Editing a nanobody against a DUF4377 domain-containing protein

The surface this nanobody covered, on a DUF4377 domain-containing protein from Flavobteriaceae, was built mostly from strands and loops. It offered a patch of aromatic and aliphatic side chains, a charged loop carrying an arginine and two glutamates, and an aspartate in a helical segment. All structures and binding outcomes here were computed rather than measured.

Target sequence: MALALIVILTFSNCSGDDSFEFSPDPTCGRNINFIVEVIPEGAGIVNRSEYVNSFGLNGLMPFQVIEYFAIPADGYQFIKWDLAPIADREENPISLIPCDINPVYTTVRIKAIFELREE

Starting nanobody: EVQLQASGGGFVQPGGSLRLSCAASGYTLSDRNMGWFRQAPGKEREFVSAILATRRGTTYYADSVKGRFTISRDNSKNTVYLQMNSLRAEDTATYYCAPVIETLSGRFIPYPQYWGQGTQVTVSS

The two are predicted to dock like this:
């Protein structure tokens, strides 16, 4: 059946810049379920905030930014965000942009990794 | 309010060098991913270079400047630098610095509220 081939050809048109379609909708039509886990359980919390940035690289285009801020419990330190299969990230907070995410994905899993602090 | 100051621009002959500085007051740069962008008249702003706060200060460059430009930071001075060597006429632009988001797709998106005034670089004989 040619549907899988058509889907592959459709994705061949998606350069990195195409995921930032210029749209008045700051989510670019994305409705992504972000699932955040704390590892190990009880090692900290993750706060979520969001805002709309009114600029893109090509001028005034709104896009939603979601920030996750990892806060260690007493005795723990934040190590990284595990985003497998995407490479780990160490920035805290981490900023995610729904308009940047490939439109075929509806769920993104994010693990906040903590370890006991060495003193 | 946070202020970013880009400076060090000027007039230079082709093949020359300039060092741009991006300094902040009221905003710590050492824990931020930072980037340089440029805009030539009649063109869109484009990415030039970025330096990460994480991953041991990994650096990134647009293909057009790779091998000629070097981004660095000095946390003791709360400053990010762009060393520009082997300058060409097409490097003529206003240069801006800003904190950036590194997206999951590997792009660098500036926080535009921090742009500041920029610094003009003009390369001509």
């Amino acid at each position: 059946m040619a549907l899988a081939l058509i889907v592959i050809l459709t994705f061949s048109n998606c350069s990195g810049d195409d995921s930032f379609e210029f749209s008045p909708d700051p989510t670019c039509g994305r409705n992504i379920n972000f699932i955040v886990e704390v590892i190990p359980e009880g090692a900290g919390i993750v706060n979520r905030s969001e805002y709309v940035n009114s600029f893109g690289l090509n001028g005034l285009m709104p896009f939603q930014v979601i920030e996750y801020f990892a806060i260690p419990a007493d005795g723990y330190q934040f190590i990284k965000w595990d985003l497998a299969p995407i490479a780990d990230r160490e920035e805290n907070p981490i900023s995610l942009i729904p308009c940047d995410i490939n439109p075929v994905y509806t769920t993104v899993r994010i693990k906040a990794i903590f370890e006991l602090r060495e003193e | 309010e946070v202020q970013l100051q880009a400076s060090g621009g000027g007039f230079v002959q082709p093949g020359g060098s300039l060092r741009l500085s991006c300094a902040a007051s009221g905003y710590t740069l050492s824990d931020r991913n930072m980037g340089w962008f440029r805009q030539a008249p009649g063109k869109e702003r484009e990415f030039v270079s970025a330096i990460l706060a994480t991953r041991r200060g990994t650096t990134y460059y647009a293909d057009s400047v790779k091998g000629r430009f070097t981004i660095s930071r000095d946390n003791s001075k709360n400053t990010v630098y762009l060393q520009m060597n082997s300058l060409r006429a097409e490097d003529t632009a206003t240069y801006y610095c800003a904190p950036v988001i590194e997206t999951l797709s590997g792009r660098f998106i500036p926080y535009p509220q921090y742009w500041g005034q920029g610094t003009q670089v003009t390369v001509s004989s």

Numbering runs sequentially along each chain, without an antibody scheme. All edits were in the binder, and each mutant was built on the running best and compared with it.

1. The thing to know about R to E at position 55 is that it greatly weakened the predicted interaction. In CDR2, R55 had made a backbone hydrogen bond to target E90, and the mutant could not be placed reliably. An added acid may have been repelled by target E90 and E91.

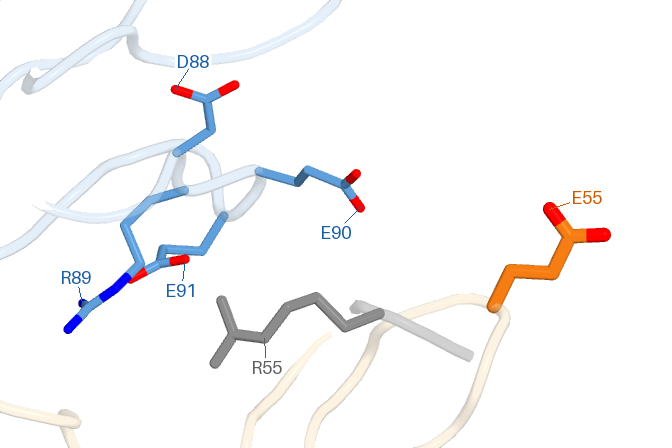
R to E at position 55, laid onto the earlier pose near target R89, E90 and E91, with the old side chain gray, the new one orange and target residues blue. In every panel, a dashed line is a polar contact in that particular model; the text counts only contacts that most of the models share.

2. With E to K at position 102 and R to G at position 107 included, the binder was expected to fall far short of the running best. In CDR3, E102 had contacted target R89, while R107 had touched target S19 and F20 and formed a salt bridge with D100. No dependable pose emerged. Lysine beside target R89 may have been unfavorable, but the edits were not separated.

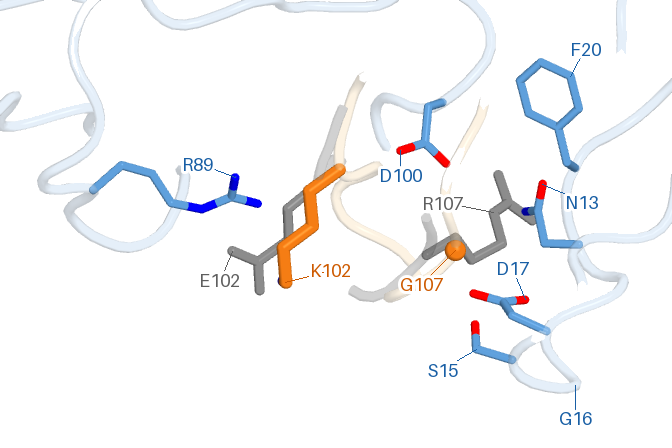
E to K at position 102 and R to G at position 107, with target F20, R89 and D100.

3. Against the running best, I to F at position 109 with Y to N at position 111 was predicted to make a better binder. In CDR3, F109 kept target F20 and F63 but lost I97, while N111 gave up a hydrogen bond to target S95 and only grazed Y51 and E67. The pose shifted, bringing binder P110 against target F55 and binder P112 against target Y51. Prolines pack well on aromatic rings, which may explain the gain. Both edits were carried forward.

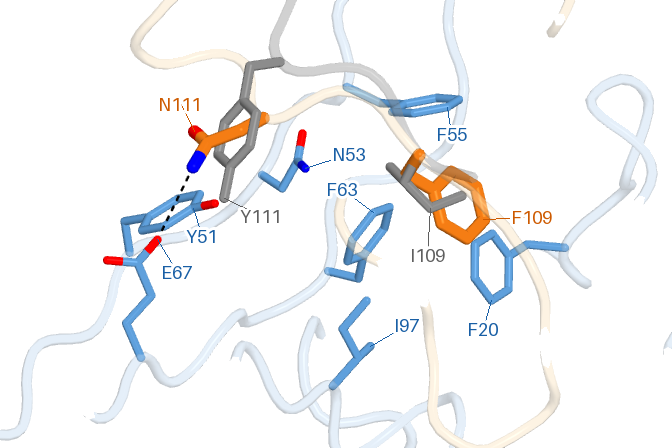
I to F at position 109 and Y to N at position 111, with target F20, Y51, F55 and F63.

4. The form with L to W at position 104 and R to L at position 107 was modelled as gripping far less tightly. L104 had nestled against target I86, L96 and I101, and R107 against target F20. The mutant's placement was uncertain. Tryptophan may have been too bulky for the leucine's site, though either edit could have been responsible.

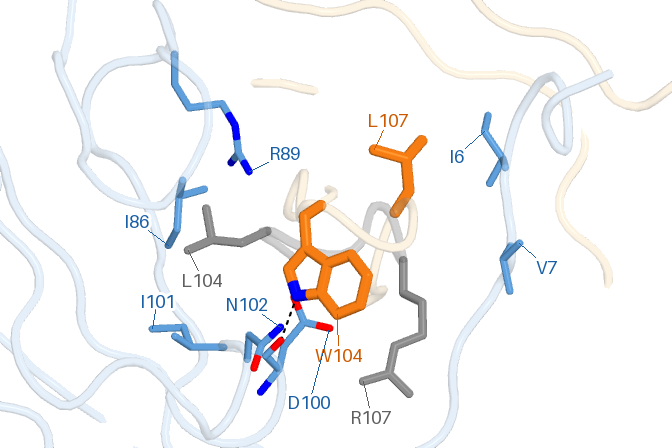
L to W at position 104 and R to L at position 107, with target I86, D100 and I101.

5. This mutant carried D to A at position 31 and Q to Y at position 113; predicted binding was sharply diminished. D31 in CDR1 had shared a backbone hydrogen bond with target N92, and Q113 in CDR3 had brushed target Y51 and E67. Alanine could in principle keep that bond, so these contacts did not explain why the pose became unreliable.

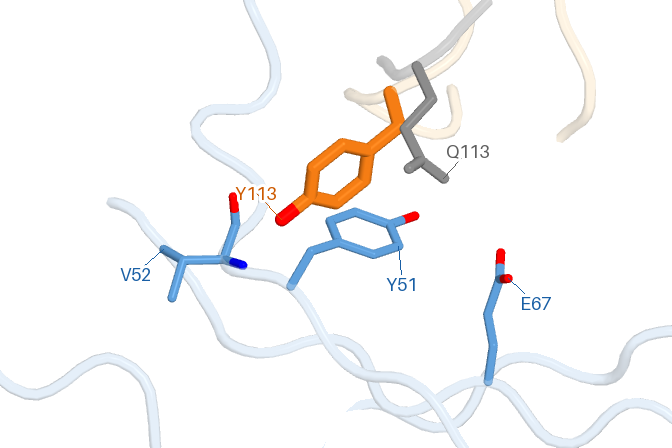
Q to Y at position 113, laid onto the earlier pose near target Y51, V52 and E67.

6. A to H at position 53 with R to I at position 107 appeared to impair computed binding severely. A53 in CDR2 had rested on target E91, and R107 on target F20. One edit added bulk and the other replaced a flexible cation with a branched hydrophobe, but no trustworthy pose showed which mattered.

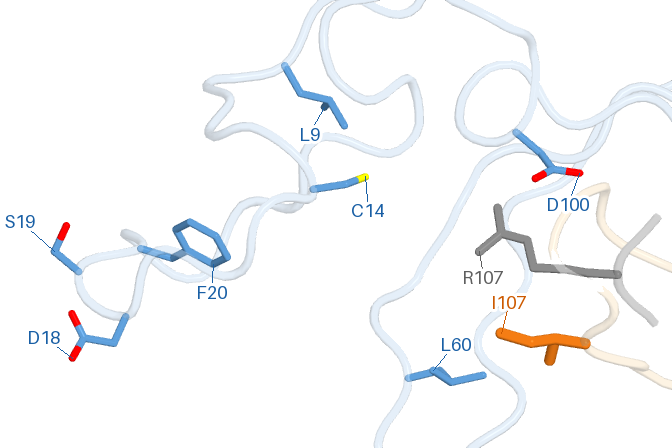
R to I at position 107, with target D18, S19, F20 and D100.

7. The main point about L to F at position 104 with S to D at position 105 is that it left the predicted interaction much weaker. Both original residues had made backbone hydrogen bonds to target D100, and the serine's side chain had bonded to it too. No clear pose remained. Aspartate plausibly replaced a hydrogen bond donor with a repelling charge, although the phenylalanine may also have fitted poorly.

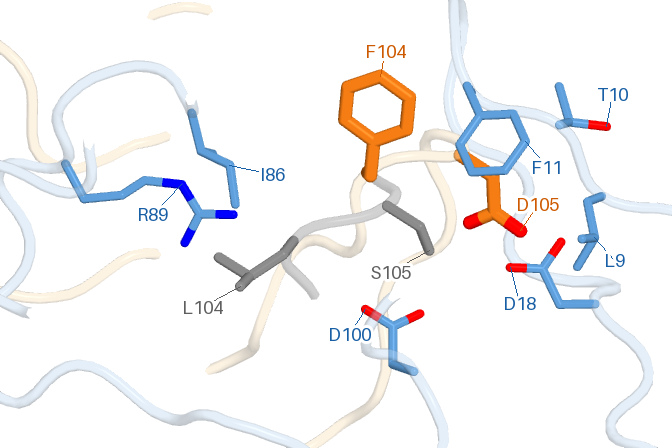
L to F at position 104 and S to D at position 105, laid onto the earlier pose near target I86, R89 and D100.

8. As long as F to G at position 108 and F to Y at position 109 were included, the binder was predicted to trail the running best badly. F108 had lacked a consistent target contact, whereas F109 had lain against target F20 and F63. The complex was left poorly defined. Glycine may have loosened CDR3, or the tyrosine hydroxyl may have suited the nonpolar patch poorly.

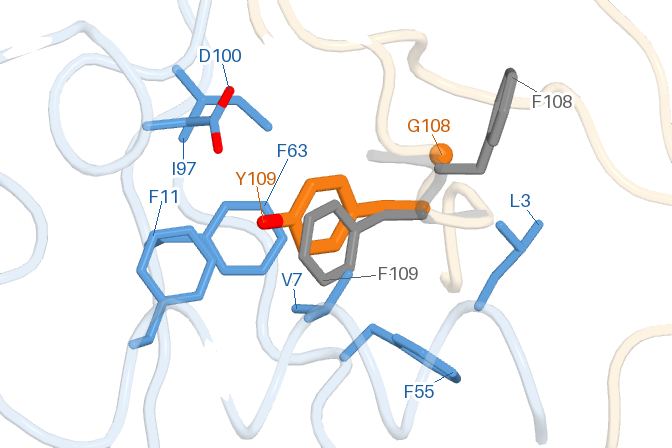
F to G at position 108 and F to Y at position 109, with target F55, F63 and I97.

9. Against the running best, A to H at position 53 alone was predicted to make a poorer binder. Alanine had touched target E91, but histidine found no lasting partner. The pose moved, separating binder D31, N33 and R55 from target N92, E91 and E90 respectively, and putting binder R55 near the like charge of target R89. In this background, the larger ring apparently could not be accommodated.

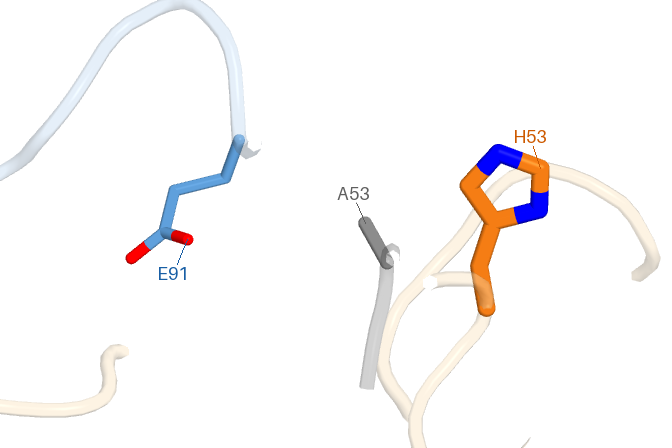
A to H at position 53, with target E91.

10. The form with E to Y at position 102 was predicted to grip far more tightly. Glutamate had formed a salt bridge with target R89 but sat close to target E91. Tyrosine kept the packing on that arginine without the bridge or backbone hydrogen bond, so relief of repulsion may have outweighed those losses. As the pose shifted, binder L52 and T54 replaced A53 against target E91, binder A53 took over from D31 in bonding to the backbone of target N92, and binder R55 lost its bond to target E90. The edit was kept.

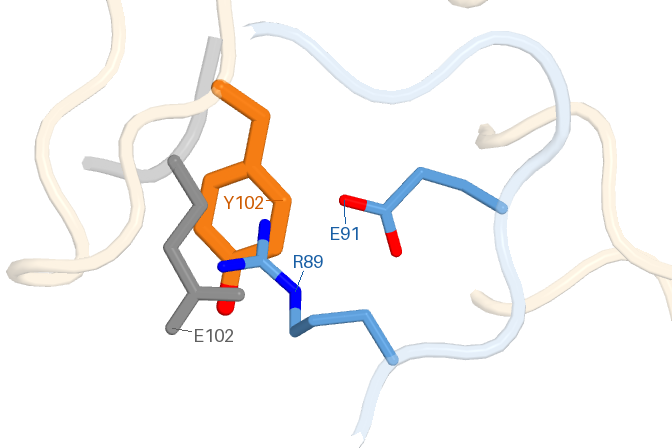
E to Y at position 102, with target R89 and E91.

11. This mutant combined D to E at position 31 and I to P at position 101; modelled binding was greatly diminished. D31 had only skimmed target N92 and P93, while I101 in CDR3 had pressed against target Y51, N53 and V65. No credible pose was found. Proline could have removed that packing and bent the loop, though its effect was not isolated.

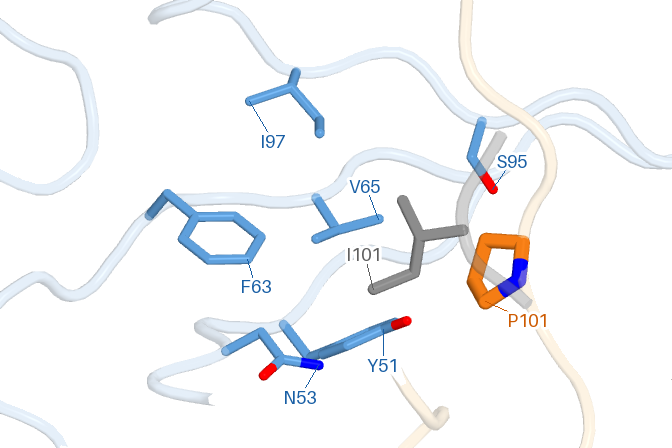
I to P at position 101, with target Y51, N53 and V65.

12. L to P at position 52 appeared to impair predicted binding heavily. Leucine had leaned on target E91, and proline made no stable contact. Binder A53 also lost its bond to target N92, and binder T54 left target E90 and E91. Proline probably distorted CDR2, and a new salt bridge from binder R32 to target E67 did not compensate.

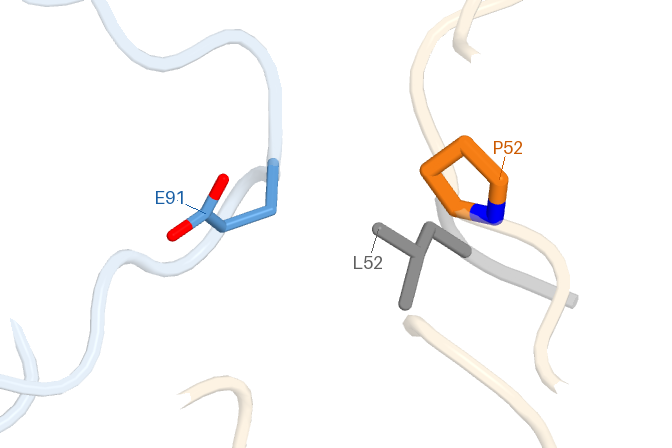
L to P at position 52, with target E91.

13. The thing to know about T to I at position 54 with N to L at position 111 is that it greatly weakened the modelled interaction. Position 54 still met target E90 and E91, and position 111 still met target Y51. However, binder L52 lost target E91, and binder P110 lost a backbone hydrogen bond to target N53. Small polar side chains may suit these partly polar sites better than hydrophobic ones.

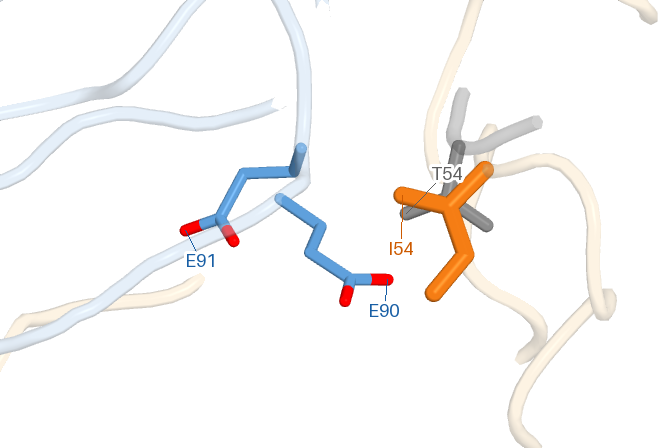
T to I at position 54, with target E90 and E91.

14. With I to L at position 101 and L to E at position 104 included, the binder was expected to underperform the running best by a wide margin. L101 kept target V65 but exchanged Y51 and N53 for F63. E104 gained a salt bridge to target R89 and touched I86 instead of L96, while binder T103 lost its backbone bond to that arginine. The new charge pair seemingly could not repay the disturbed packing.

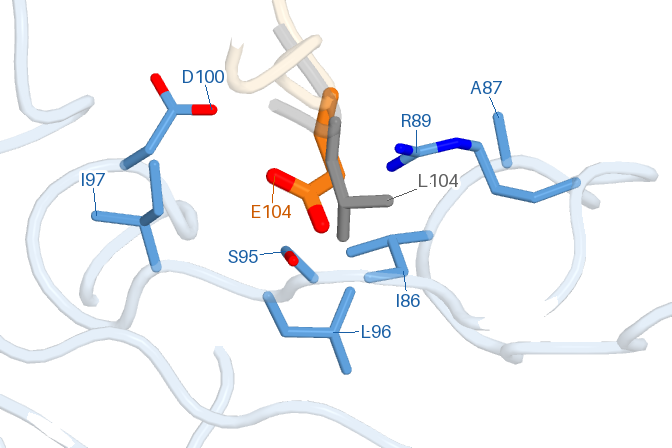
L to E at position 104, with target I86, R89, L96 and D100.

15. Against the running best, R to Y at position 32 with R to Y at position 55 was predicted to make a much poorer binder. R32 in CDR1 had lightly touched target P93, and R55 had grazed target Q77, F78 and I79. Y32 found no regular partner, Y55 only brushed target F78, and binder I101 lost target V65. These modest changes did not readily explain so large a drop.

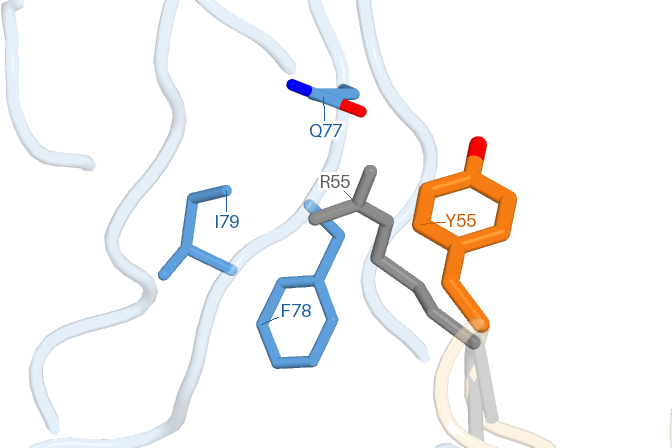
R to Y at position 55, with target Q77, F78 and I79.

16. The form with T to Y at position 54 and L to Q at position 104 was computed to grip far less tightly. Y54 left target E90 and E91 for F78. Q104 kept target L96 and D100 and bonded to the backbone of I97, but stopped packing against R89. Reduced packing on the charged loop may have cost more than the added hydrogen bonds returned.

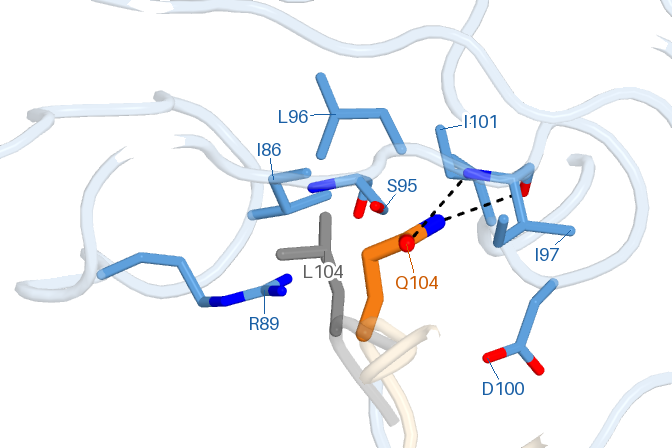
L to Q at position 104, with target R89, L96, I97 and D100.

17. This mutant carried A to H at position 53 and R to G at position 107; predicted binding was enhanced. H53 kept the backbone pairing with target N92 and added packing and a further hydrogen bond there, while binder Y102 gained contact with target E91 and a backbone bond to R89. Binder positions 107 and 109 both lost target F20. Histidine had fared worse earlier, so the CDR2 shift that came with Y102 may have made room for it, though glycine may also have contributed. Both edits were kept.

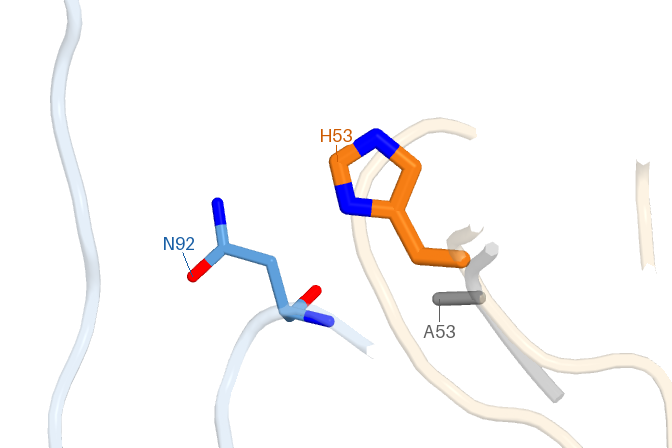
A to H at position 53, with target N92.

That last mutant was the best overall, with a confidently modelled interface and far better predicted binding than the start. It retained A to H at position 53, E to Y at position 102, R to G at position 107, I to F at position 109 and Y to N at position 111.

Final nanobody: EVQLQASGGGFVQPGGSLRLSCAASGYTLSDRNMGWFRQAPGKEREFVSAILHTRRGTTYYADSVKGRFTISRDNSKNTVYLQMNSLRAEDTATYYCAPVIYTLSGGFFPNPQYWGQGTQVTVSS

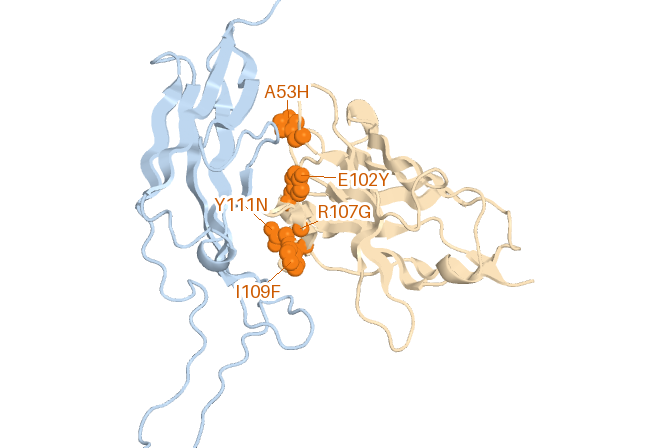
The whole final complex, with the target pale blue, the binder pale orange and side chains that differ from the start as orange spheres.

Along the target's R89 to N92 loop, the predictions favored close packing and backbone hydrogen bonds. The clearest preference was neutral tyrosine over glutamate at binder position 102. Binder L52 and a small polar T54 covered the same loop, and H53 was favored only in the design that also had Y102 and G107.

Elsewhere, the favored binder placed aliphatic L104 on target R89 and L96, and a hydrogen bond donor, S105, at target D100. Binder I101, F109, P110 and P112 covered the patch around target Y51, F55, F63 and V65, with the polar binder N111 bonding to target Y51.

The predictions argued against acid at binder position 55 and proline at 52. Paired edits also cautioned, less conclusively, against proline at 101, acid at 105, bulky or polar replacements at 104, and larger hydrophobic side chains at 54. New salt bridges did not rescue mutants that had lost packing and backbone bonds on the charged loop.